Biochemist: A tryptophan stands out in a loop of this target, a ricin B lectin domain-containing protein from Morchella.

The target sequence is: MSGGQEGTAHISLGEDNFLTEYTNHAVVGLGTKTEWHVKAYQITDDSPPLFMILMKSDGSTEERCLTLDTNPGESENNIMLEPPETPRPKTSQLWTFEEAIVMKRYPPIMLARIQSVARPWLSAAIGGNVPLPRLYQNIAGTPNEPGSESQRWRVDYMSLD

The starting minibinder is: MKTYAELFAEILLEVKAESSPEESPLGIALKARRRFRRLNPGAEPTAEDYKAMHKVYDDFVDQ

Folding the sequences together gives this model.
Amino acid sequence: MSGGQEGTAHISLGEDNFLTEYTNHAVVGLGTKTEWHVKAYQITDDSPPLFMILMKSDGSTEERCLTLDTNPGESENNIMLEPPETPRPKTSQLWTFEEAIVMKRYPPIMLARIQSVARPWLSAAIGGNVPLPRLYQNIAGTPNEPGSESQRWRVDYMSLD
Amino acid sequence: MKTYAELFAEILLEVKAESSPEESPLGIALKARRRFRRLNPGAEPTAEDYKAMHKVYDDFVDQ
Repeated sequence: MSGGQEGTAHISLGEDNFLTEYTNHAVVGLGTKTEWHVKAYQITDDSPPLFMILMKSDGSTEERCLTLDTNPGESENNIMLEPPETPRPKTSQLWTFEEAIVMKRYPPIMLARIQSVARPWLSAAIGGNVPLPRLYQNIAGTPNEPGSESQRWRVDYMSLD
Repeated sequence: MKTYAELFAEILLEVKAESSPEESPLGIALKARRRFRRLNPGAEPTAEDYKAMHKVYDDFVDQ
């Protein structure tokens, strides 16, 4: 089931492994919480929205968004931070929240896979000992099961739009 | 026996035929992806299957 809402959220794997930025990469576990602006992008009136997931670096007025690196090669499937493409975001800058579970309603806490619109069967996750999120094949199972748990992101809304 | 990419391609054409002429290729492709998941809930595509499925997806979306 697809989910998500517009607002500002902290995003993490588990309670404490927060999604943030390091240079132009998305990373987790550096101890920094980032306020992510989850912004809906609607293709048609009758479909679930797609989402841009944006942040501002300290001292910057410009937003950068989670952007999948789709170039063939060693960096393929890395998740970068880039300015949103205008007038419309690229598919590599659009995301869906899949297999979503609402853990709390007011303000929402959602647990979900974060999947790329550019590679719509792959999910953001951490592999091995590296704190660098990339896209991986979905590991089947409930959110509590080992393996599958590592692909389930906690989206803890601070405010809704 | 059909590959997962062949199954997705068939679903894609079916969804296209059912869709408004005004529907964008991306919208059609995402509907087809949702239908694929609904119709094949136990599917376990290999890495090569996913590469082929993504090629079908990209070719359709970029038309």

Structural biologist: That is the target's Trp121, which meets all three binder helices. The structures and rankings here all come from computation, with nothing measured.

Biochemist: What does mutating the binder's loop residue proline 45 to leucine do?

Structural biologist: The variant ranks about the same, so the starting design remains the reference. Proline grazes the target's Gln137; leucine also brushes Trp121, apparently too lightly to matter.

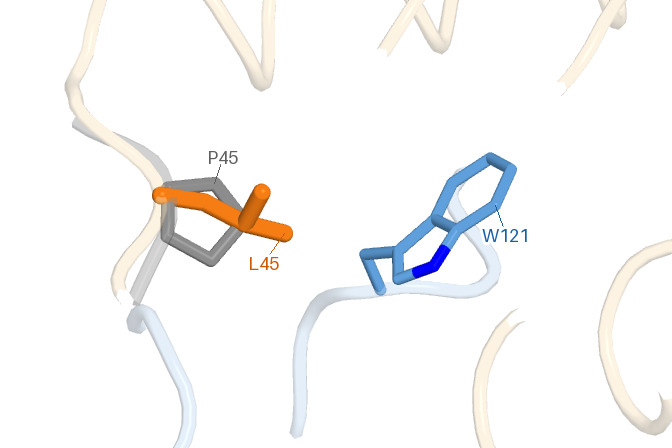
Proline 45 to leucine near Trp121, with the old side chain gray, the new one orange and target residues blue. These views use one predicted model apiece and draw its polar contacts as dashes; some don't hold up in repeat predictions, and the text doesn't count them.

Biochemist: And methionine 53 to phenylalanine, in helix 3?

Structural biologist: It ranks far worse, with no reliable binding pose. Flexible methionine lies against the target's Trp121, where a rigid ring probably cannot fit.

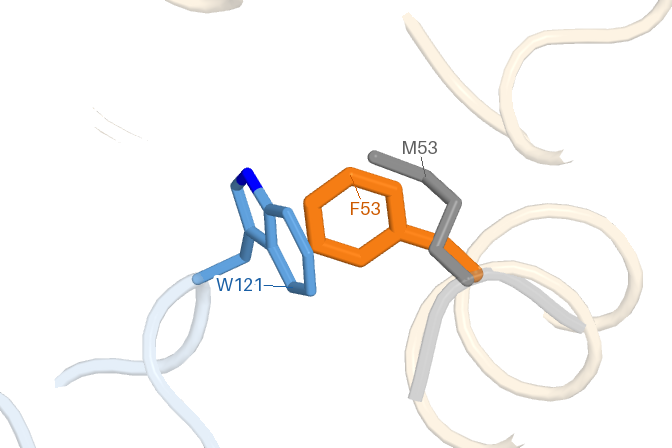
Methionine 53 to phenylalanine, overlaid on the earlier pose beside the target's Trp121.

Biochemist: What about lysine 31 to arginine, arginine 34 to methionine and phenylalanine 36 to aspartate, in helix 2?

Structural biologist: Together they rank worse, and the docking becomes uncertain. Arg34 rests on the target's Pro48, while Lys31 and Phe36 skim its Asp46 and Trp121. No single mutation can be blamed.

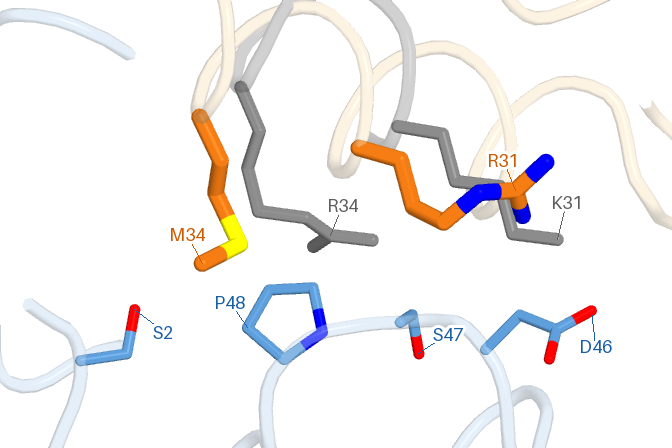
Arginine 34 to methionine and lysine 31 to arginine, near the target's Asp46, Ser47 and Pro48.

Biochemist: Leucine 30 to phenylalanine, arginine 33 to glutamate and phenylalanine 36 to glutamine?

Structural biologist: This variant ranks far worse and has no dependable pose. In the reference, Leu30 contacts the target's Leu50, and Arg33 forms a salt bridge with its Glu98. Glutamate could repel Glu98, though either accompanying mutation may contribute.

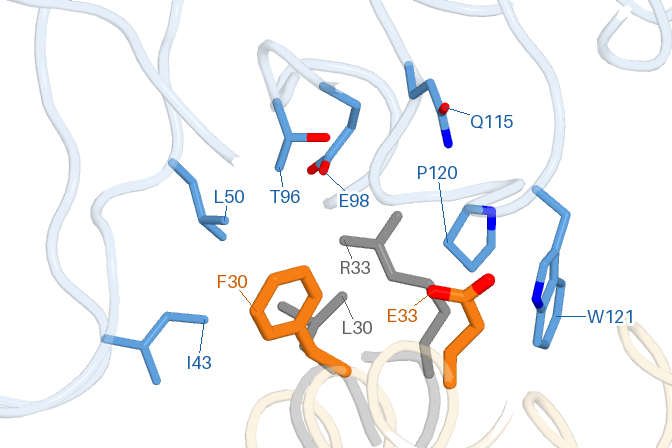
Leucine 30 to phenylalanine and arginine 33 to glutamate, overlaid on the earlier pose near the target's Leu50, Glu98 and Trp121.

Biochemist: How does serine 24 to proline fare, in the loop before helix 2?

Structural biologist: It ranks better and becomes the reference. Both residues only brush the target's Ile43, so contacts don't explain the gain. Proline may stiffen the loop.

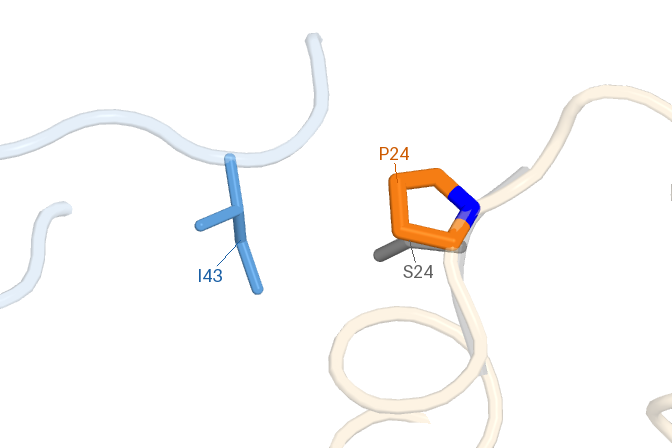
Serine 24 to proline beside the target's Ile43.

Biochemist: Histidine 54 to valine, in helix 3?

Structural biologist: Far worse in rank, without a convincing pose. Histidine nestles against the target's Arg119, Trp121 and Leu122, and short, branched valine probably cannot cover that surface.

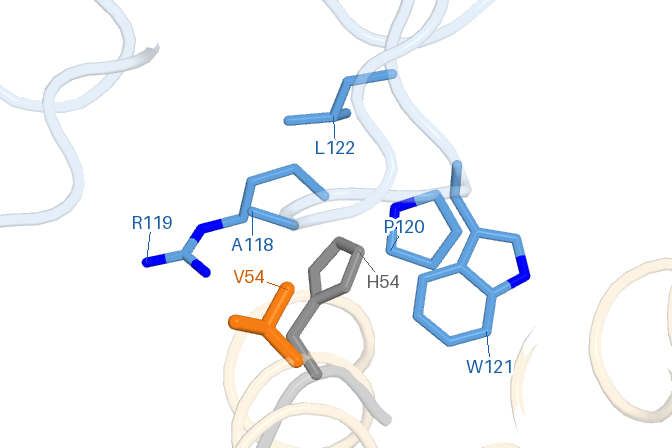
Histidine 54 to valine near the target's Arg119, Trp121 and Leu122.

Biochemist: A turn along, aspartate 58 to lysine?

Structural biologist: That also ranks far worse, leaving the placement unresolved. Aspartate forms a salt bridge with the target's Arg119, so lysine presumably turns attraction into repulsion.

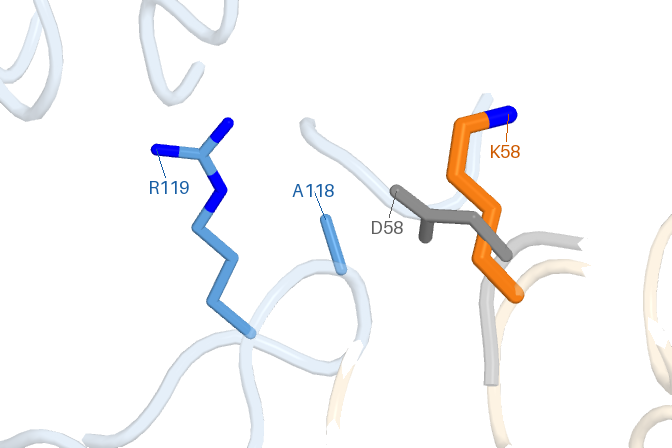
Aspartate 58 to lysine beside the target's Ala118 and Arg119.

Biochemist: What happens with leucine 26 to arginine, in helix 2?

Structural biologist: The ranking is far worse, and no trustworthy complex emerges. Leucine sits against the target's Ile43, Thr91 and Val117, a largely nonpolar patch likely to resist a charge.

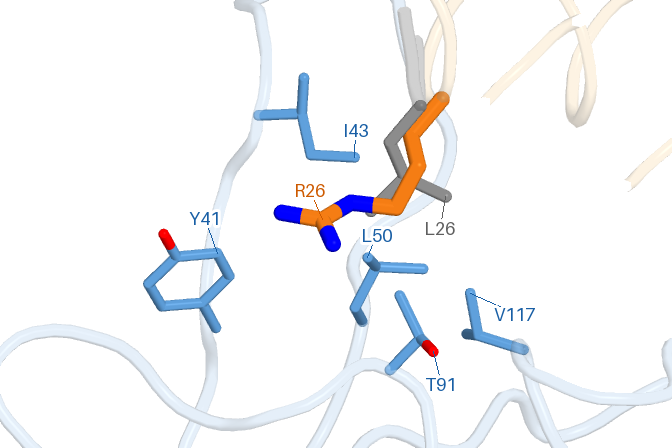
Leucine 26 to arginine among the target's Ile43, Thr91 and Val117.

Biochemist: And the binder's threonine 46 to aspartate, in the loop before helix 3?

Structural biologist: The rank is essentially unchanged, and the reference stays. Either residue just skims the target's Gln137, suggesting room for a charge at this edge.

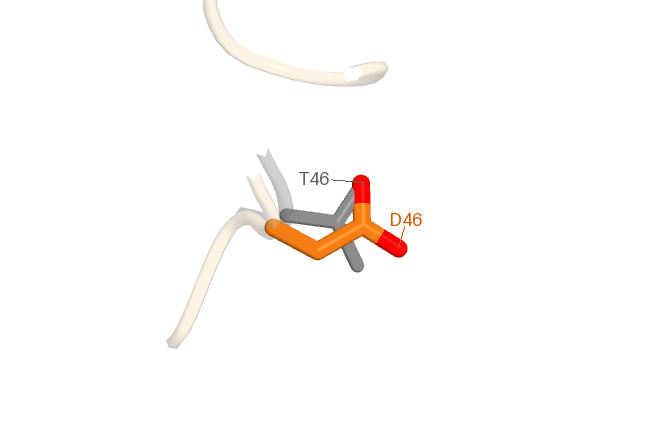
Threonine 46 to aspartate, with no target residue close enough to draw.

Biochemist: Phenylalanine 36 to valine, on its own?

Structural biologist: It ranks far worse, with no settled pose. Phenylalanine hardly reaches the target's Trp121, so direct contact explains little. The ring may support the binder's own fold, which could also matter in both earlier variants that replace it.

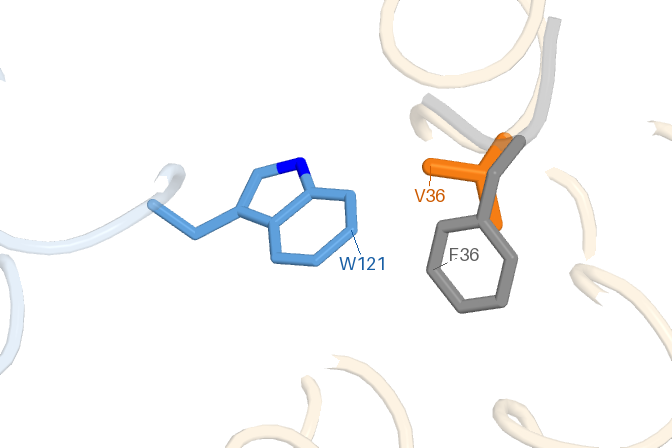
Phenylalanine 36 to valine near the target's Trp121.

Biochemist: What about arginine 33 to lysine?

Structural biologist: This one ranks better and is the new reference. Like arginine, lysine lies against the target's Pro120 and Trp121 and hydrogen-bonds to the Pro120 backbone. It trades the Glu98 salt bridge for a hydrogen bond to Gln115, so its smaller tip may suit this spot better.

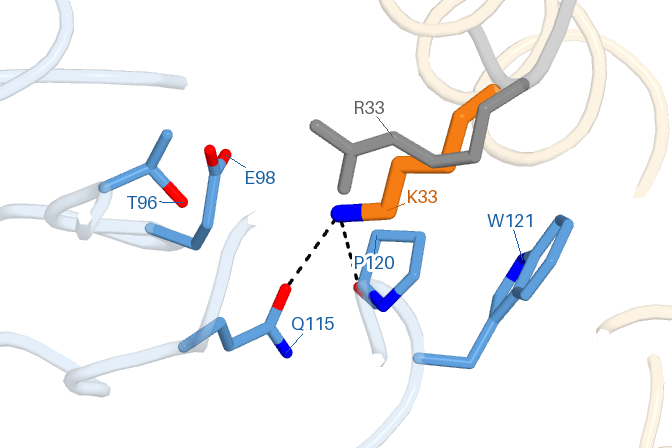
Arginine 33 to lysine among the target's Glu98, Gln115, Pro120 and Trp121.

Biochemist: Tyrosine 50 to arginine, in helix 3?

Structural biologist: It ranks about level and isn't kept. Arginine preserves tyrosine's packing against the target's Trp121 and Gln137, reaches Leu122 and hydrogen-bonds to Gln137. The binder's Leu30 also gains Val117, and His54 bonds to the Trp121 backbone, yet these additions bring no evident benefit.

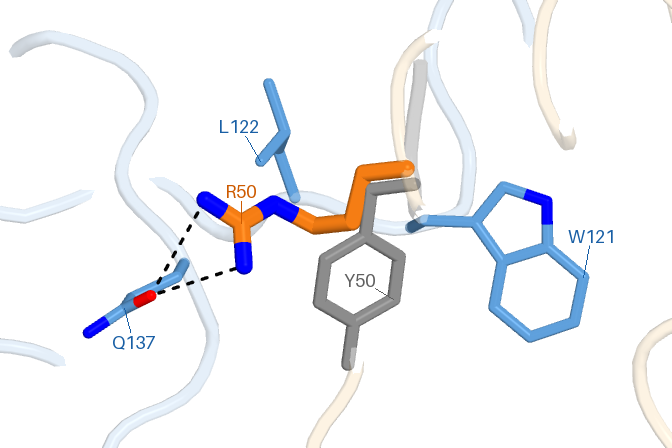
Tyrosine 50 to arginine near the target's Trp121, Leu122 and Gln137.

Biochemist: In helix 1, phenylalanine 8 to aspartate?

Structural biologist: The variant ranks far worse and cannot be placed reliably. Phenylalanine presses against the target's Trp121, and a small, charged residue is probably a poor substitute for that hydrophobic ring.

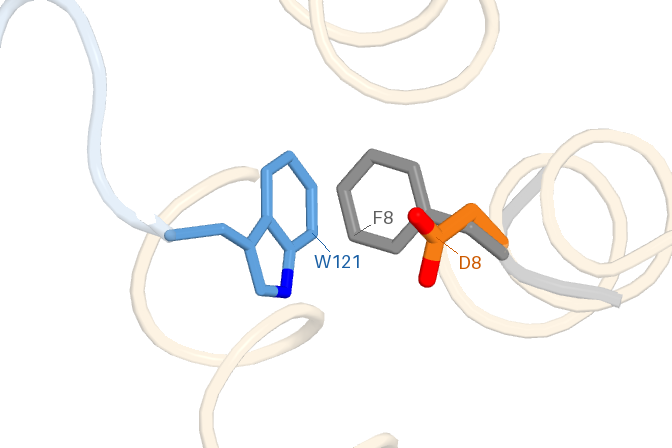
Phenylalanine 8 to aspartate, overlaid on the earlier pose beside the target's Trp121.

Biochemist: Then phenylalanine 8 to isoleucine, with lysine 31 to glutamate and alanine 47 to serine?

Structural biologist: That combination ranks far worse. Isoleucine still contacts the target's Trp121, and serine, in helix 3, adds a hydrogen bond to Gln137. However, the reference's Lys31 now pairs with the target's Asp46, and glutamate loses that salt bridge. The lost charge pair or the missing ring could be responsible.

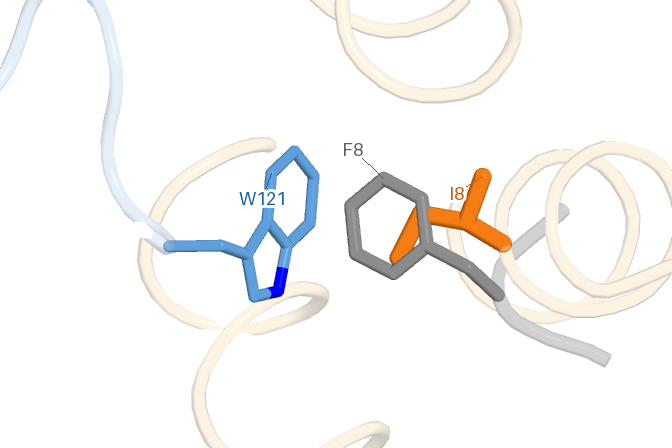
Phenylalanine 8 to isoleucine beside the target's Trp121.

Biochemist: Glutamate 23 to aspartate, lysine 31 to histidine and alanine 47 to leucine?

Structural biologist: These rank far worse too, with the pose in doubt. The loop's Glu23 rests on the target's Thr44 near the like-charged Asp46, and Ala47 grazes Gln137. Histidine probably cannot maintain Lys31's salt bridge, but the effects can't be separated.

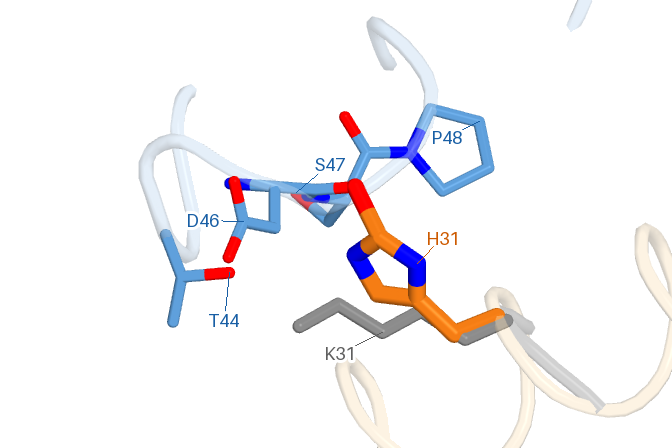
Lysine 31 to histidine near the target's Thr44, Asp46, Ser47 and Pro48.

Biochemist: How about lysine 33 to valine?

Structural biologist: It ranks worse. Valine keeps the packing against the target's Pro120 and Trp121 but loses both hydrogen bonds, and the binder's Asp58 parts from Arg119. New contacts, including a salt bridge from Arg34 to the target's Glu98, apparently don't compensate. Position 33 seems to need a long side chain that donates hydrogen bonds.

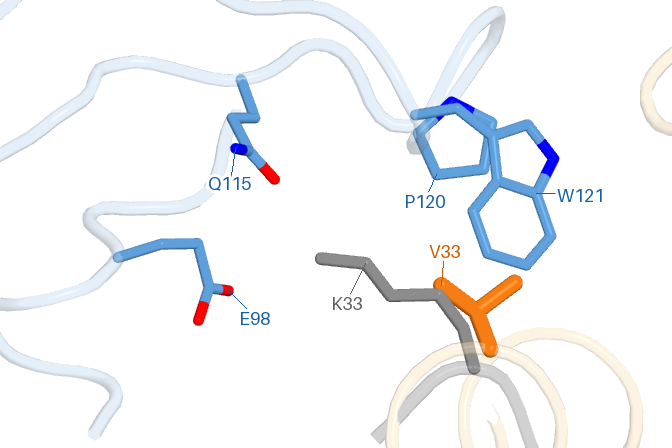
Lysine 33 to valine among the target's Glu98, Gln115, Pro120 and Trp121.

Biochemist: Glutamate 22 to glycine, glycine 27 to leucine and valine 61 to leucine?

Structural biologist: The trio ranks better and becomes the reference. Gly27 in helix 2 scarcely reaches the target's Ile43, whereas leucine settles against Ile43 and Ser47. Positions 22 and 61 make no lasting target contact before or after. The added packing plausibly helps, though it isn't isolated, and the gain comes despite Lys31 losing the target's Asp46 and Arg34 losing Pro48.

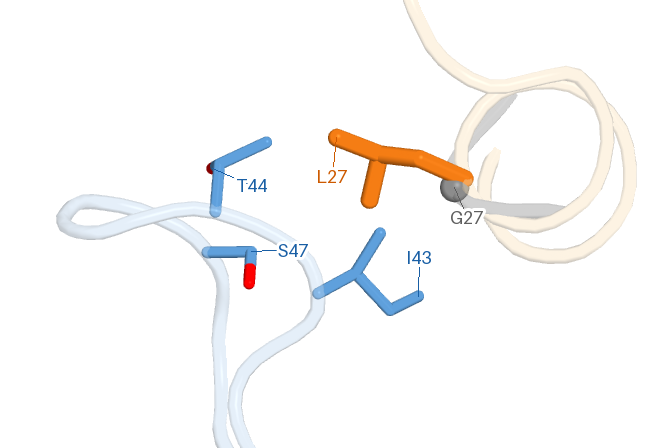
Glycine 27 to leucine near the target's Ile43, Thr44 and Ser47.

Biochemist: And tyrosine 50 to arginine on this reference?

Structural biologist: Here it ranks worse. Arginine retains the target's Trp121 but loses Gln137, without the extra contacts it makes in the earlier variant. Its effect seems to depend on the surrounding design.

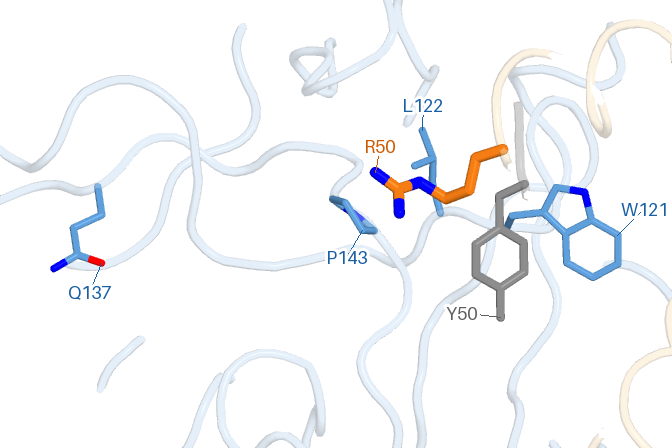
Tyrosine 50 to arginine near the target's Trp121, Leu122, Gln137 and Pro143.

Biochemist: Which design is best overall?

Structural biologist: The one carrying Gly22, Pro24, Leu27, Lys33 and Leu61. It ranks far better than the start and has a confidently predicted interface.

Its sequence is: MKTYAELFAEILLEVKAESSPGEPPLLIALKAKRRFRRLNPGAEPTAEDYKAMHKVYDDFLDQ

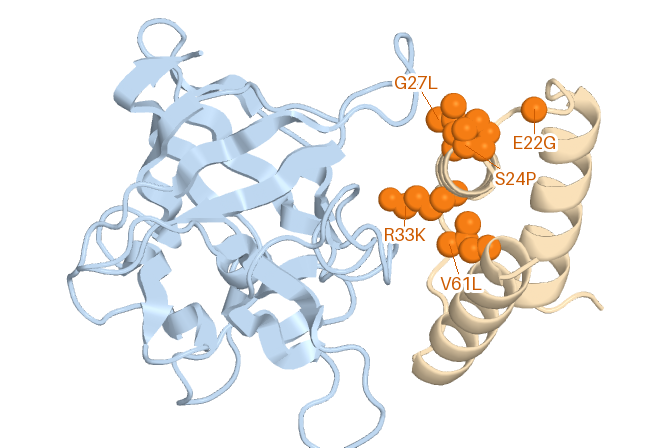
The whole final complex, with the target pale blue, the binder pale orange and side chains differing from the start as orange spheres.

Biochemist: So what does this target want from a binder?

Structural biologist: The predictions favor surrounding its Trp121 with the binder's aromatic Phe8, Tyr50 and His54 and flexible Met53, with Tyr57 on the neighboring Pro120. They favor leucines at binder positions 26, 27 and 30 over the target's Ile43, Leu50 and Val117 patch, with Pro24 alongside. Lys33 supplies hydrogen bonds to the target's Gln115 and Pro120 backbone, while Arg37 and Asp58 complement its Glu98 and Arg119.

They disfavor charge at binder positions 8 and 26, a positive residue at 58, a rigid ring at 53, and valine at 33, 36 or 54. Even Phe36, which hardly meets the target, looks worth preserving.